The binder covers a largely helical, hydrophobic surface, edged with polar and charged side chains, on an HTH arsR-type domain-containing protein from Alphaproteobacteria. Nothing here comes from an experiment: the structures and all effects on binding are a model's predictions.

Target sequence: MGCRPSMGSSMQPITPLWEAAEATSVKLRAYAQRQRLMILINLLHGELSVHQLDDATHIGQPALSQQLAMLRSAQLVDSRREAKHVIYSLANDEVRNCVKQIETMFFTA

Starting design, an 86-residue minibinder: SSPSSSASAKKAQKIFNLLILLTVVLPRLIDNAAEDGDADDEEYKELIRRGKKNIIKRIEENRELLKENGMEEEADEMKEFLESLP

The predicted pose of the binder on its target:
Amino acid sequence: MGCRPSMGSSMQPITPLWEAAEATSVKLRAYAQRQRLMILINLLHGELSVHQLDDATHIGQPALSQQLAMLRSAQLVDSRREAKHVIYSLANDEVRNCVKQIETMFFTA
Amino acid sequence: SSPSSSASAKKAQKIFNLLILLTVVLPRLIDNAAEDGDADDEEYKELIRRGKKNIIKRIEENRELLKENGMEEEADEMKEFLESLP
């Protein structure tokens, strides 16, 4: 009866979690970088242009564009054109909730 | 006989999923810091230290709920893993 047989089959919530953790591993590399976290956290409060993101993060070019491309490729942000500006936003509510928790755990004393 | 044991299980599952996600972020941050040259940055080191401490605190704040839903061994494994990180 012990823990040797991974908590038994009655622990269904655990099994889907390991599958989700494996799928999430690819996205975790996109989250888990200092500059990309700063970008994502700034987008919690609304969408921002590339210039506004640079002002907020002080990352600079070309690194900022490279980080944004990685975030877009990982489907963590979306972009759209508004006149002469490119506007970035968090991709969806699932990403928003994840970034909010990362902010809470890592960026709040 | 809990009147909402199904709701308790769903809540425990959501919290556990979140804790797992947060727990695996730390080693990725450490690996990326080494590759990006940020390993000696004091603000980055504090970010990692703060995340580790706060995730452990969140595990303990939810210990009773996780135990009631059969996830205490996994909670212990997460905490031990986090404590093993540099």

The binder's first helix runs across target Leu17, Leu28, Ala32 and Ile102, while its second lies along target Met105 to Thr108. Each mutant is built from and compared with the incumbent, the best design so far.

Leu21Ile changes a first-helix leucine that rests on target Leu28 and Cys98. The modelled interface is about as good as before, so the starting design stays. The isoleucine keeps Leu28 but lets go of Cys98, and the binder shifts position. Both hydrophobic shapes appear acceptable here.

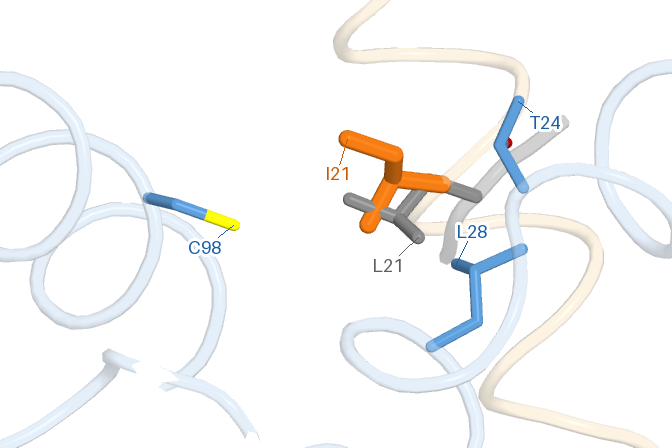
Leu21Ile beside target Thr24, Leu28 and Cys98, with the old side chain gray, the new one orange and target residues blue. Throughout, dashed lines are the polar contacts of just the one model drawn; the description keeps to bonds found in a majority of the models.

Gly70Asn adds a side chain to a binder loop that only grazes target Met11. Predicted binding is essentially unchanged, and the incumbent stands. The asparagine finds no lasting partner. The binder shifts, bringing its Val24 onto target Ala21 while giving up hydrogen bonds to target Gln33 and Thr108, changes that may offset each other.

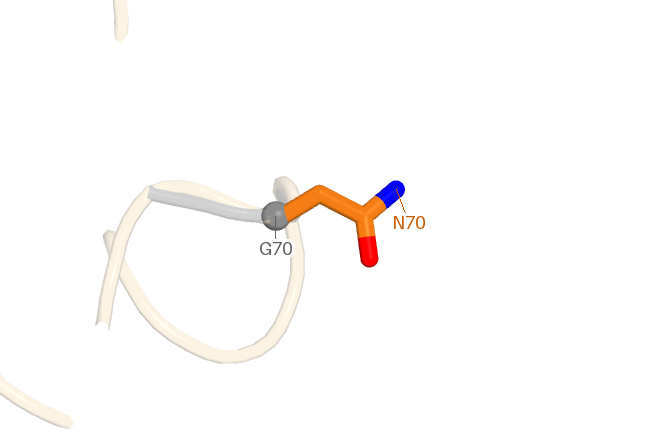
Gly70Asn, with the old binder laid onto the new pose and no target residue near enough to draw.

Phe16Tyr puts a hydroxyl on a first-helix ring that lies against target Leu17. The mutant is expected to bind about as well as the incumbent and is not kept. The tyrosine only brushes Leu17, while binder Val24 picks up target Ala21, so close packing by this ring seems dispensable.

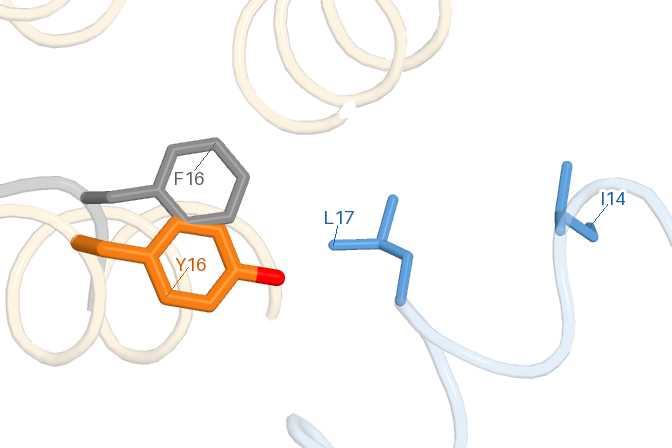
Phe16Tyr near target Ile14 and Leu17.

Arg50Trp replaces a second-helix arginine that hydrogen-bonds to the backbone of target Phe106 and lies across Phe106, Phe107 and Thr108. The mutation is predicted to weaken binding severely. The binder can no longer be placed with confidence, so there are no new contacts to read. A rigid indole probably cannot copy the way arginine stretches over the surface and delivers a hydrogen bond at its tip.

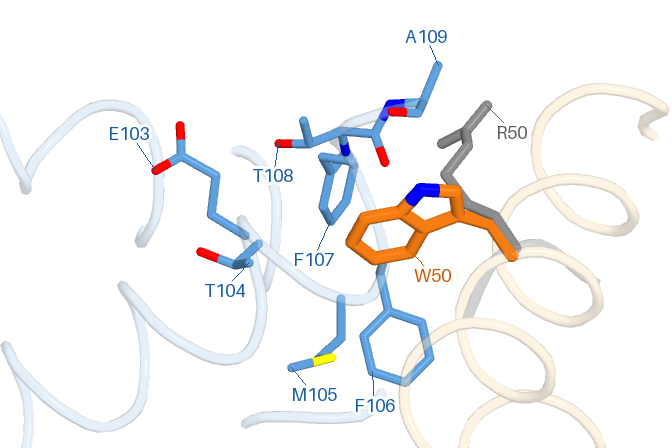
Arg50Trp laid onto the earlier design's pose, beside target residues Glu103 to Ala109.

Leu18Trp enlarges a first-helix residue whose only partner is target Gln101. The modelled interface improves, and this mutant becomes the incumbent. The tryptophan keeps Gln101 and extends over target Asn97 and Cys98; its broad ring likely covers helical surface that leucine cannot reach. Elsewhere, binder Arg28 gains a salt bridge to target Glu22, while binder Val24 leaves target Leu28 and binder Asp41 loses its salt bridge to target Arg34.

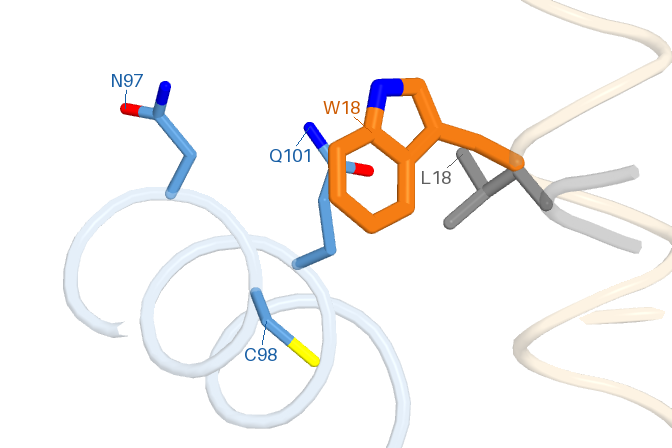
Leu18Trp with target Asn97, Cys98 and Gln101.

Asn54Met alters a second-helix asparagine that sits on target Met105 and hydrogen-bonds to the backbone of Met105 and Thr108. A far weaker binder is expected, and no reliable bound arrangement emerges. Methionine has no amide to offer, which plausibly leaves those backbone groups without a partner.

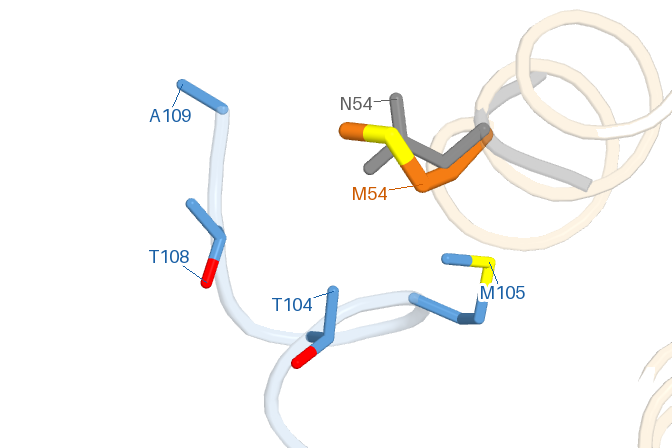
Asn54Met laid onto the earlier design's pose, near target Thr104, Met105, Thr108 and Ala109.

Leu22Phe brings an aromatic ring to a first-helix site nestled against target Gln101, Ile102 and Met105. The modelled interface deteriorates. Phenylalanine touches the same residues, and the bridge from binder Asp41 to target Arg34 returns, so the contacts do not account for the loss. The flat ring may simply fit less well than leucine.

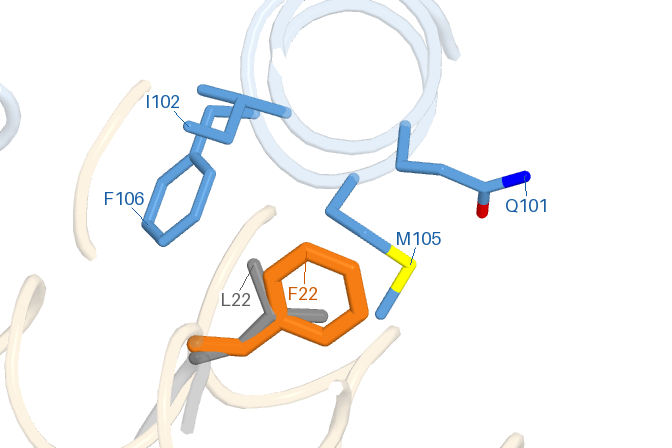
Leu22Phe among target Gln101, Ile102, Met105 and Phe106.

Phe81Tyr modifies a third-helix ring that leans on the target's Trp18. Predicted binding holds level, leaving the incumbent in place. The tyrosine keeps that contact and adds target Met7 and Met11, and binder Asp41 again pairs with target Arg34. The added contacts near the target's N-terminus seem to be worth little.

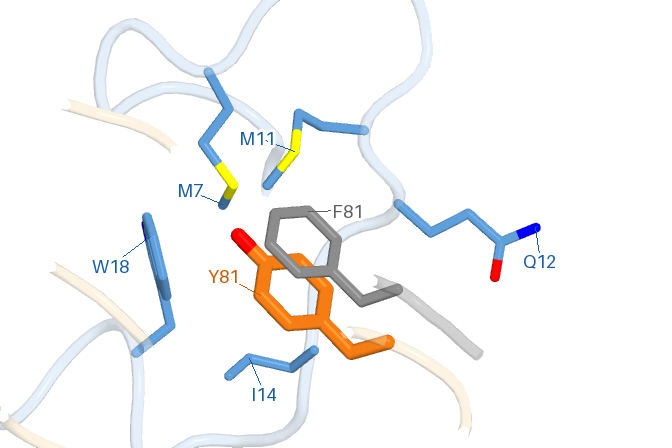
Phe81Tyr with target Met7, Met11, Ile14 and Trp18.

Asp31Ser removes a negative charge from a first-helix position with no persistent partner on the target. The mutant is expected to be a weaker binder. Serine makes no lasting contact either; binder Val24 regains target Leu28, but binder Arg28 parts from target Glu22. The effect looks indirect, perhaps because aspartate helps offset the positive charge of binder Arg28 and nearby target Arg29.

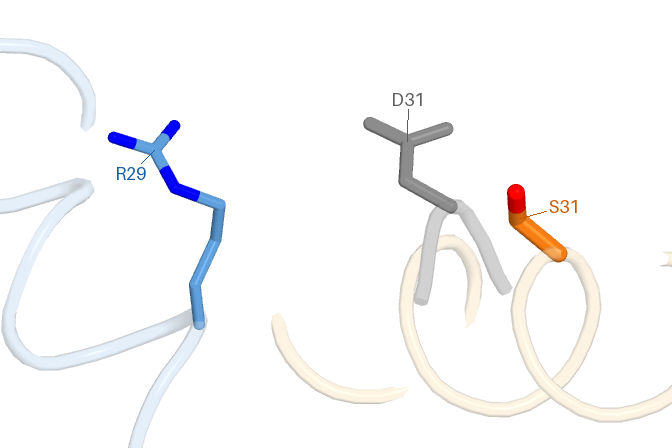
Asp31Ser near target Arg29.

Thr23Val swaps a hydroxyl for a methyl group where the first helix meets the target's Trp18. This is predicted to weaken binding. Despite its similar shape, valine does not hold on to the tryptophan. Binder Arg28 also loses target Glu22 and binder Leu29 loses target Gln33, although binder Val24 and Asp41 recover their earlier partners. The hydroxyl may help seat the helix.

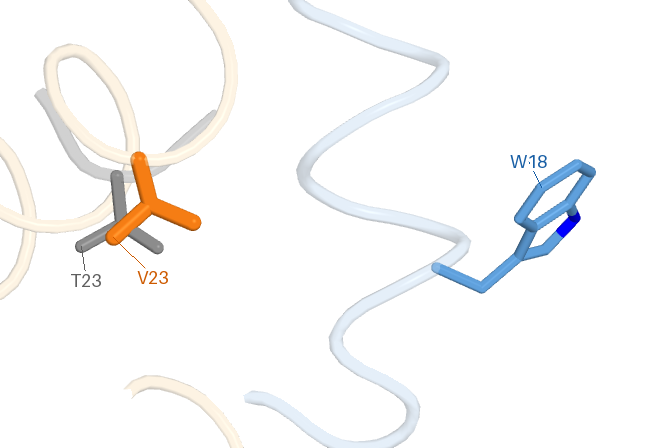
Thr23Val beside the target's Trp18.

Arg58Lys keeps the positive charge of a second-helix residue that lies on target Met105. The modelled interface deteriorates. Lysine still touches Met105 and binder Asp41 regains target Arg34, so the contacts offer no clear reason. Arginine's flat guanidinium group may cover the methionine better, and it can reach target Gln101, as it does in the starting design.

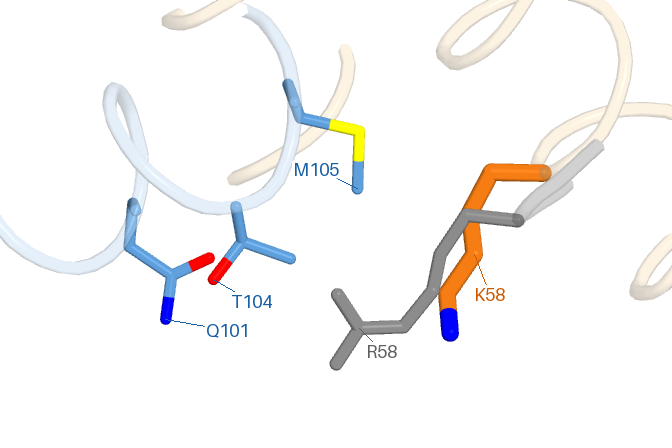
Arg58Lys with target Gln101, Thr104 and Met105.

Leu29Met unbranches a first-helix side chain set against target Ala32, Gln33 and Phe106. Binding is predicted to weaken sharply. Methionine retains Ala32 and Phe106 but loses Gln33, and the salt bridge between binder Arg28 and target Glu22 breaks. The size of the penalty suggests that this site depends on leucine's compact, branched shape as well as its hydrophobicity.

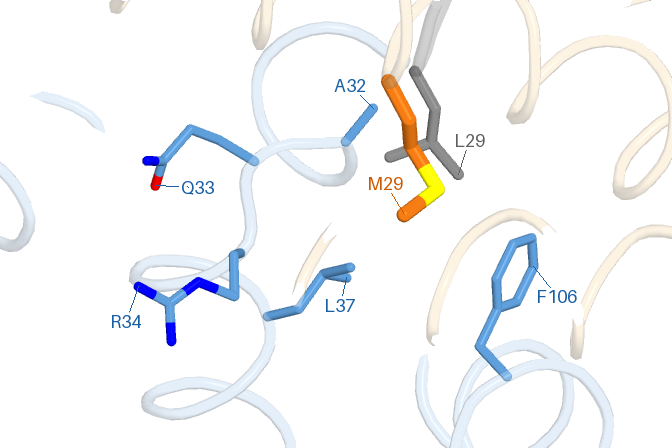
Leu29Met among target Ala32, Gln33, Leu37 and Phe106.

Arg28Phe replaces a first-helix arginine that forms a salt bridge with target Glu22 and touches target Ala32, while also pressing against the like-charged target Arg29. The mutant is expected to be a stronger binder and takes over as incumbent, carrying Leu18Trp with it. The ring settles on target Ser25, Leu28 and Arg29, and binder Val24 returns to target Leu28. Relief of charge repulsion and better nonpolar packing apparently outweigh the lost salt bridge.

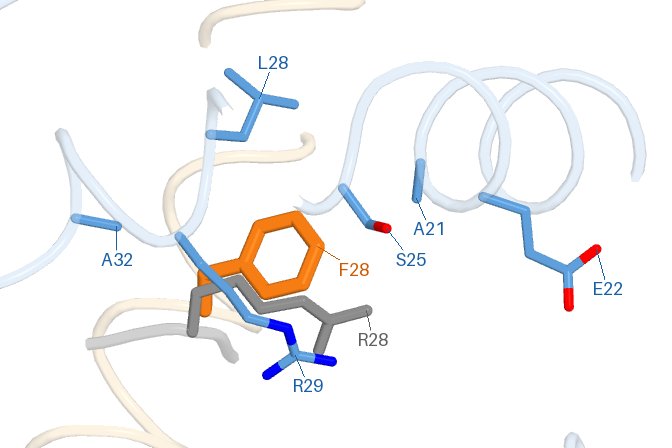
Arg28Phe with target Glu22, Ser25, Leu28, Arg29 and Ala32.

Tyr44Trp changes a second-helix tyrosine that rests on target Arg34 and hydrogen-bonds to its backbone. The modelled interface deteriorates. Tryptophan still lies on Arg34 but makes no such bond, and binder Arg50 stops packing against target Phe106 and Phe107. New contacts from binder Leu21 to target Cys98 and binder Glu77 to target Ile14 do not compensate. The tyrosine's hydroxyl probably helps fix this end of the helix.

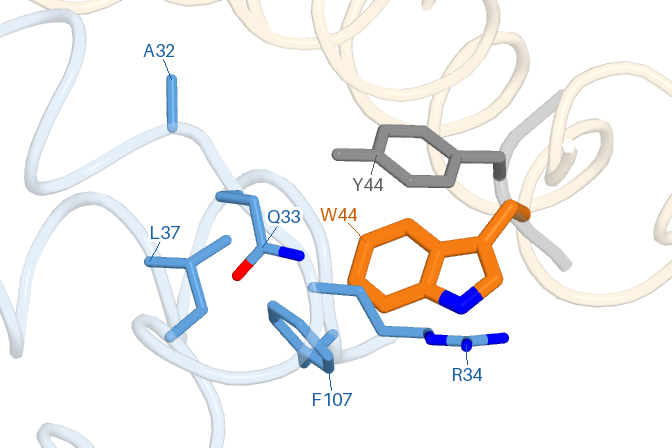
Tyr44Trp near target Gln33, Arg34, Leu37 and Phe107.

Glu77Ile makes a third-helix position hydrophobic where glutamate just skims target Pro13. A much weaker binder is expected. Isoleucine does contact target Ile14, but binder Tyr44 loses its hydrogen bond to the backbone of target Arg34. These changes hardly explain so large a drop; losing a charged, helix-friendly residue may disturb the binder itself.

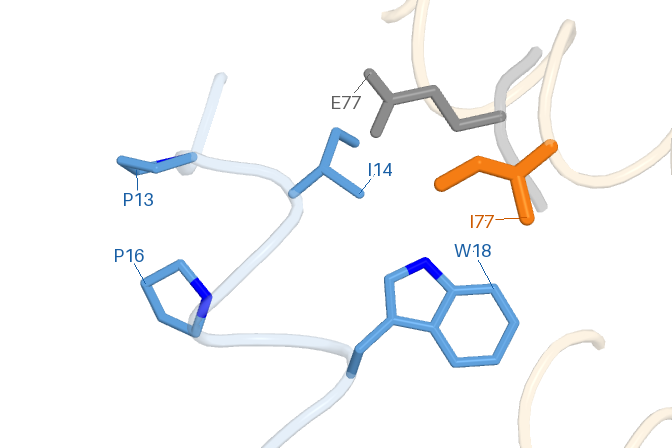
Glu77Ile near target Pro13, Ile14, Pro16 and Trp18.

Leu21Ile is tried again, now alongside Leu18Trp and Arg28Phe, with the leucine touching only target Leu28. Here it is predicted to strengthen binding, and the mutant becomes the incumbent. Isoleucine has the same partner, so the contacts alone do not explain the gain. In the starting design this swap gives up target Cys98, whereas here the binder's Trp18 already covers that residue, which may let a better fit against target Leu28 count.

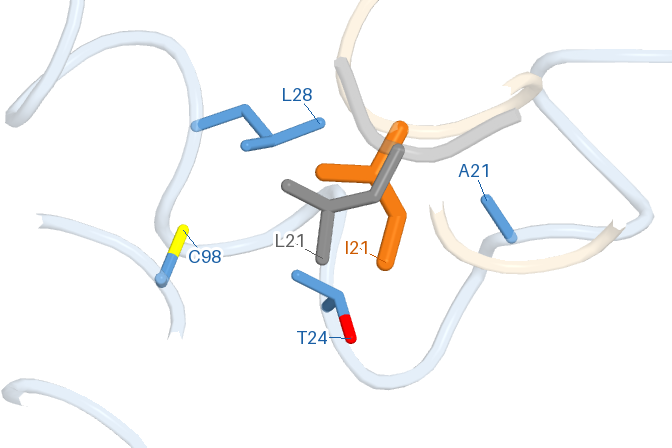
Leu21Ile with target Ala21, Thr24, Leu28 and Cys98.

Tyr44Trp is repeated on this incumbent, where the tyrosine still lies on target Arg34 and bonds to its backbone. The mutant is expected to be a weaker binder. Again the packing survives and the hydrogen bond goes. Binder Asp38 gains a salt bridge to Arg34, but binder Asn32 and Asn54 lose backbone bonds to target Arg29 and Thr108 respectively, and binder Ile55 leaves target Phe106. The repeat supports a role for the hydroxyl.

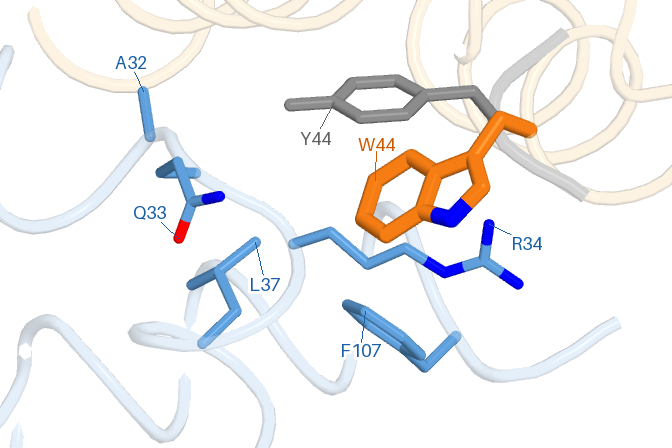
Tyr44Trp in the design carrying Leu21Ile, near target Gln33, Arg34, Leu37 and Phe107.

Asn54Val puts a short, branched side chain in place of the asparagine that touches target Met105 and bonds to the backbone of Met105 and Thr108. The modelled interface deteriorates drastically, leaving no dependable placement of the binder. Valine is close to asparagine in size yet fares as poorly as methionine, which points to the missing amide as the likely cause.

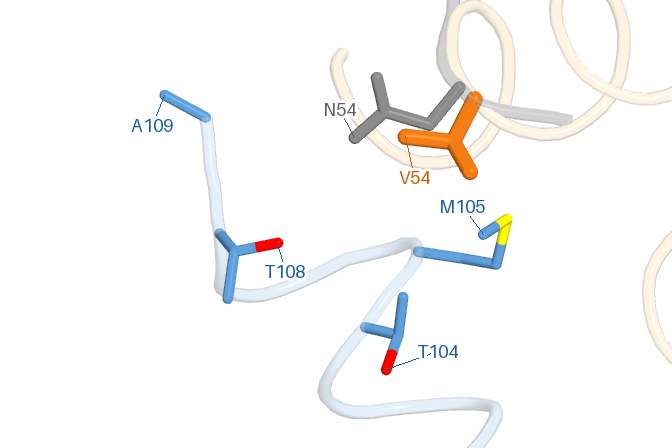
Asn54Val laid onto the earlier design's pose, near target Thr104, Met105, Thr108 and Ala109.

The best design overall carries Leu18Trp, Leu21Ile and Arg28Phe, all in the first helix. Its interface is modelled with confidence, and it is expected to be a far stronger binder than the starting design.

Final design: SSPSSSASAKKAQKIFNWLIILTVVLPFLIDNAAEDGDADDEEYKELIRRGKKNIIKRIEENRELLKENGMEEEADEMKEFLESLP

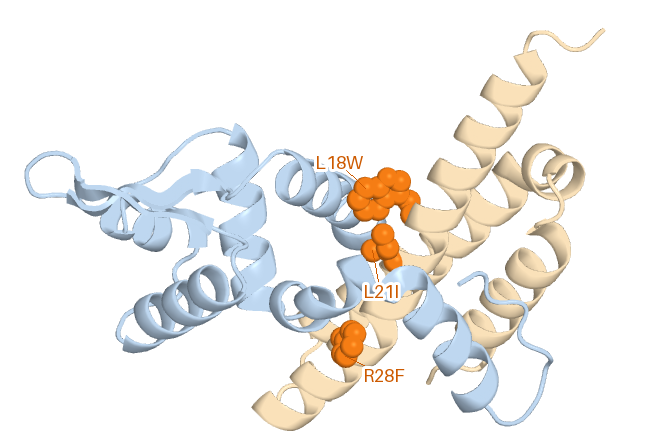
The whole final complex, with the target pale blue, the binder pale orange and the side chains that differ from the start as orange spheres.

For this target, the predictions favor a first helix with closely fitted hydrophobic side chains. Binder position 18 suits a broad ring over target Asn97, Cys98 and Gln101, and position 28 a neutral aromatic against target Leu28 and Arg29. With those in place, isoleucine is preferred at 21. Leucine is favored at 22, facing target Ile102 and Met105, and especially at 29, facing target Ala32 and Phe106.

On the second helix, the predictions favor side chains that hydrogen-bond to the target's backbone: binder Tyr44 to Arg34, binder Arg50 to Phe106, and binder Asn54 to Met105 and Thr108. Binder position 58 prefers arginine to lysine over target Met105.

The changes to avoid most are a nonpolar residue at binder position 54, tryptophan at 50, methionine at 29 and isoleucine at 77. The predictions also favor keeping positive charge away from target Arg29 and retaining binder Thr23 and Asp31, despite how little they touch the target. Binder positions 16, 70 and 81 tolerate the substitutions tried, with no predicted gain.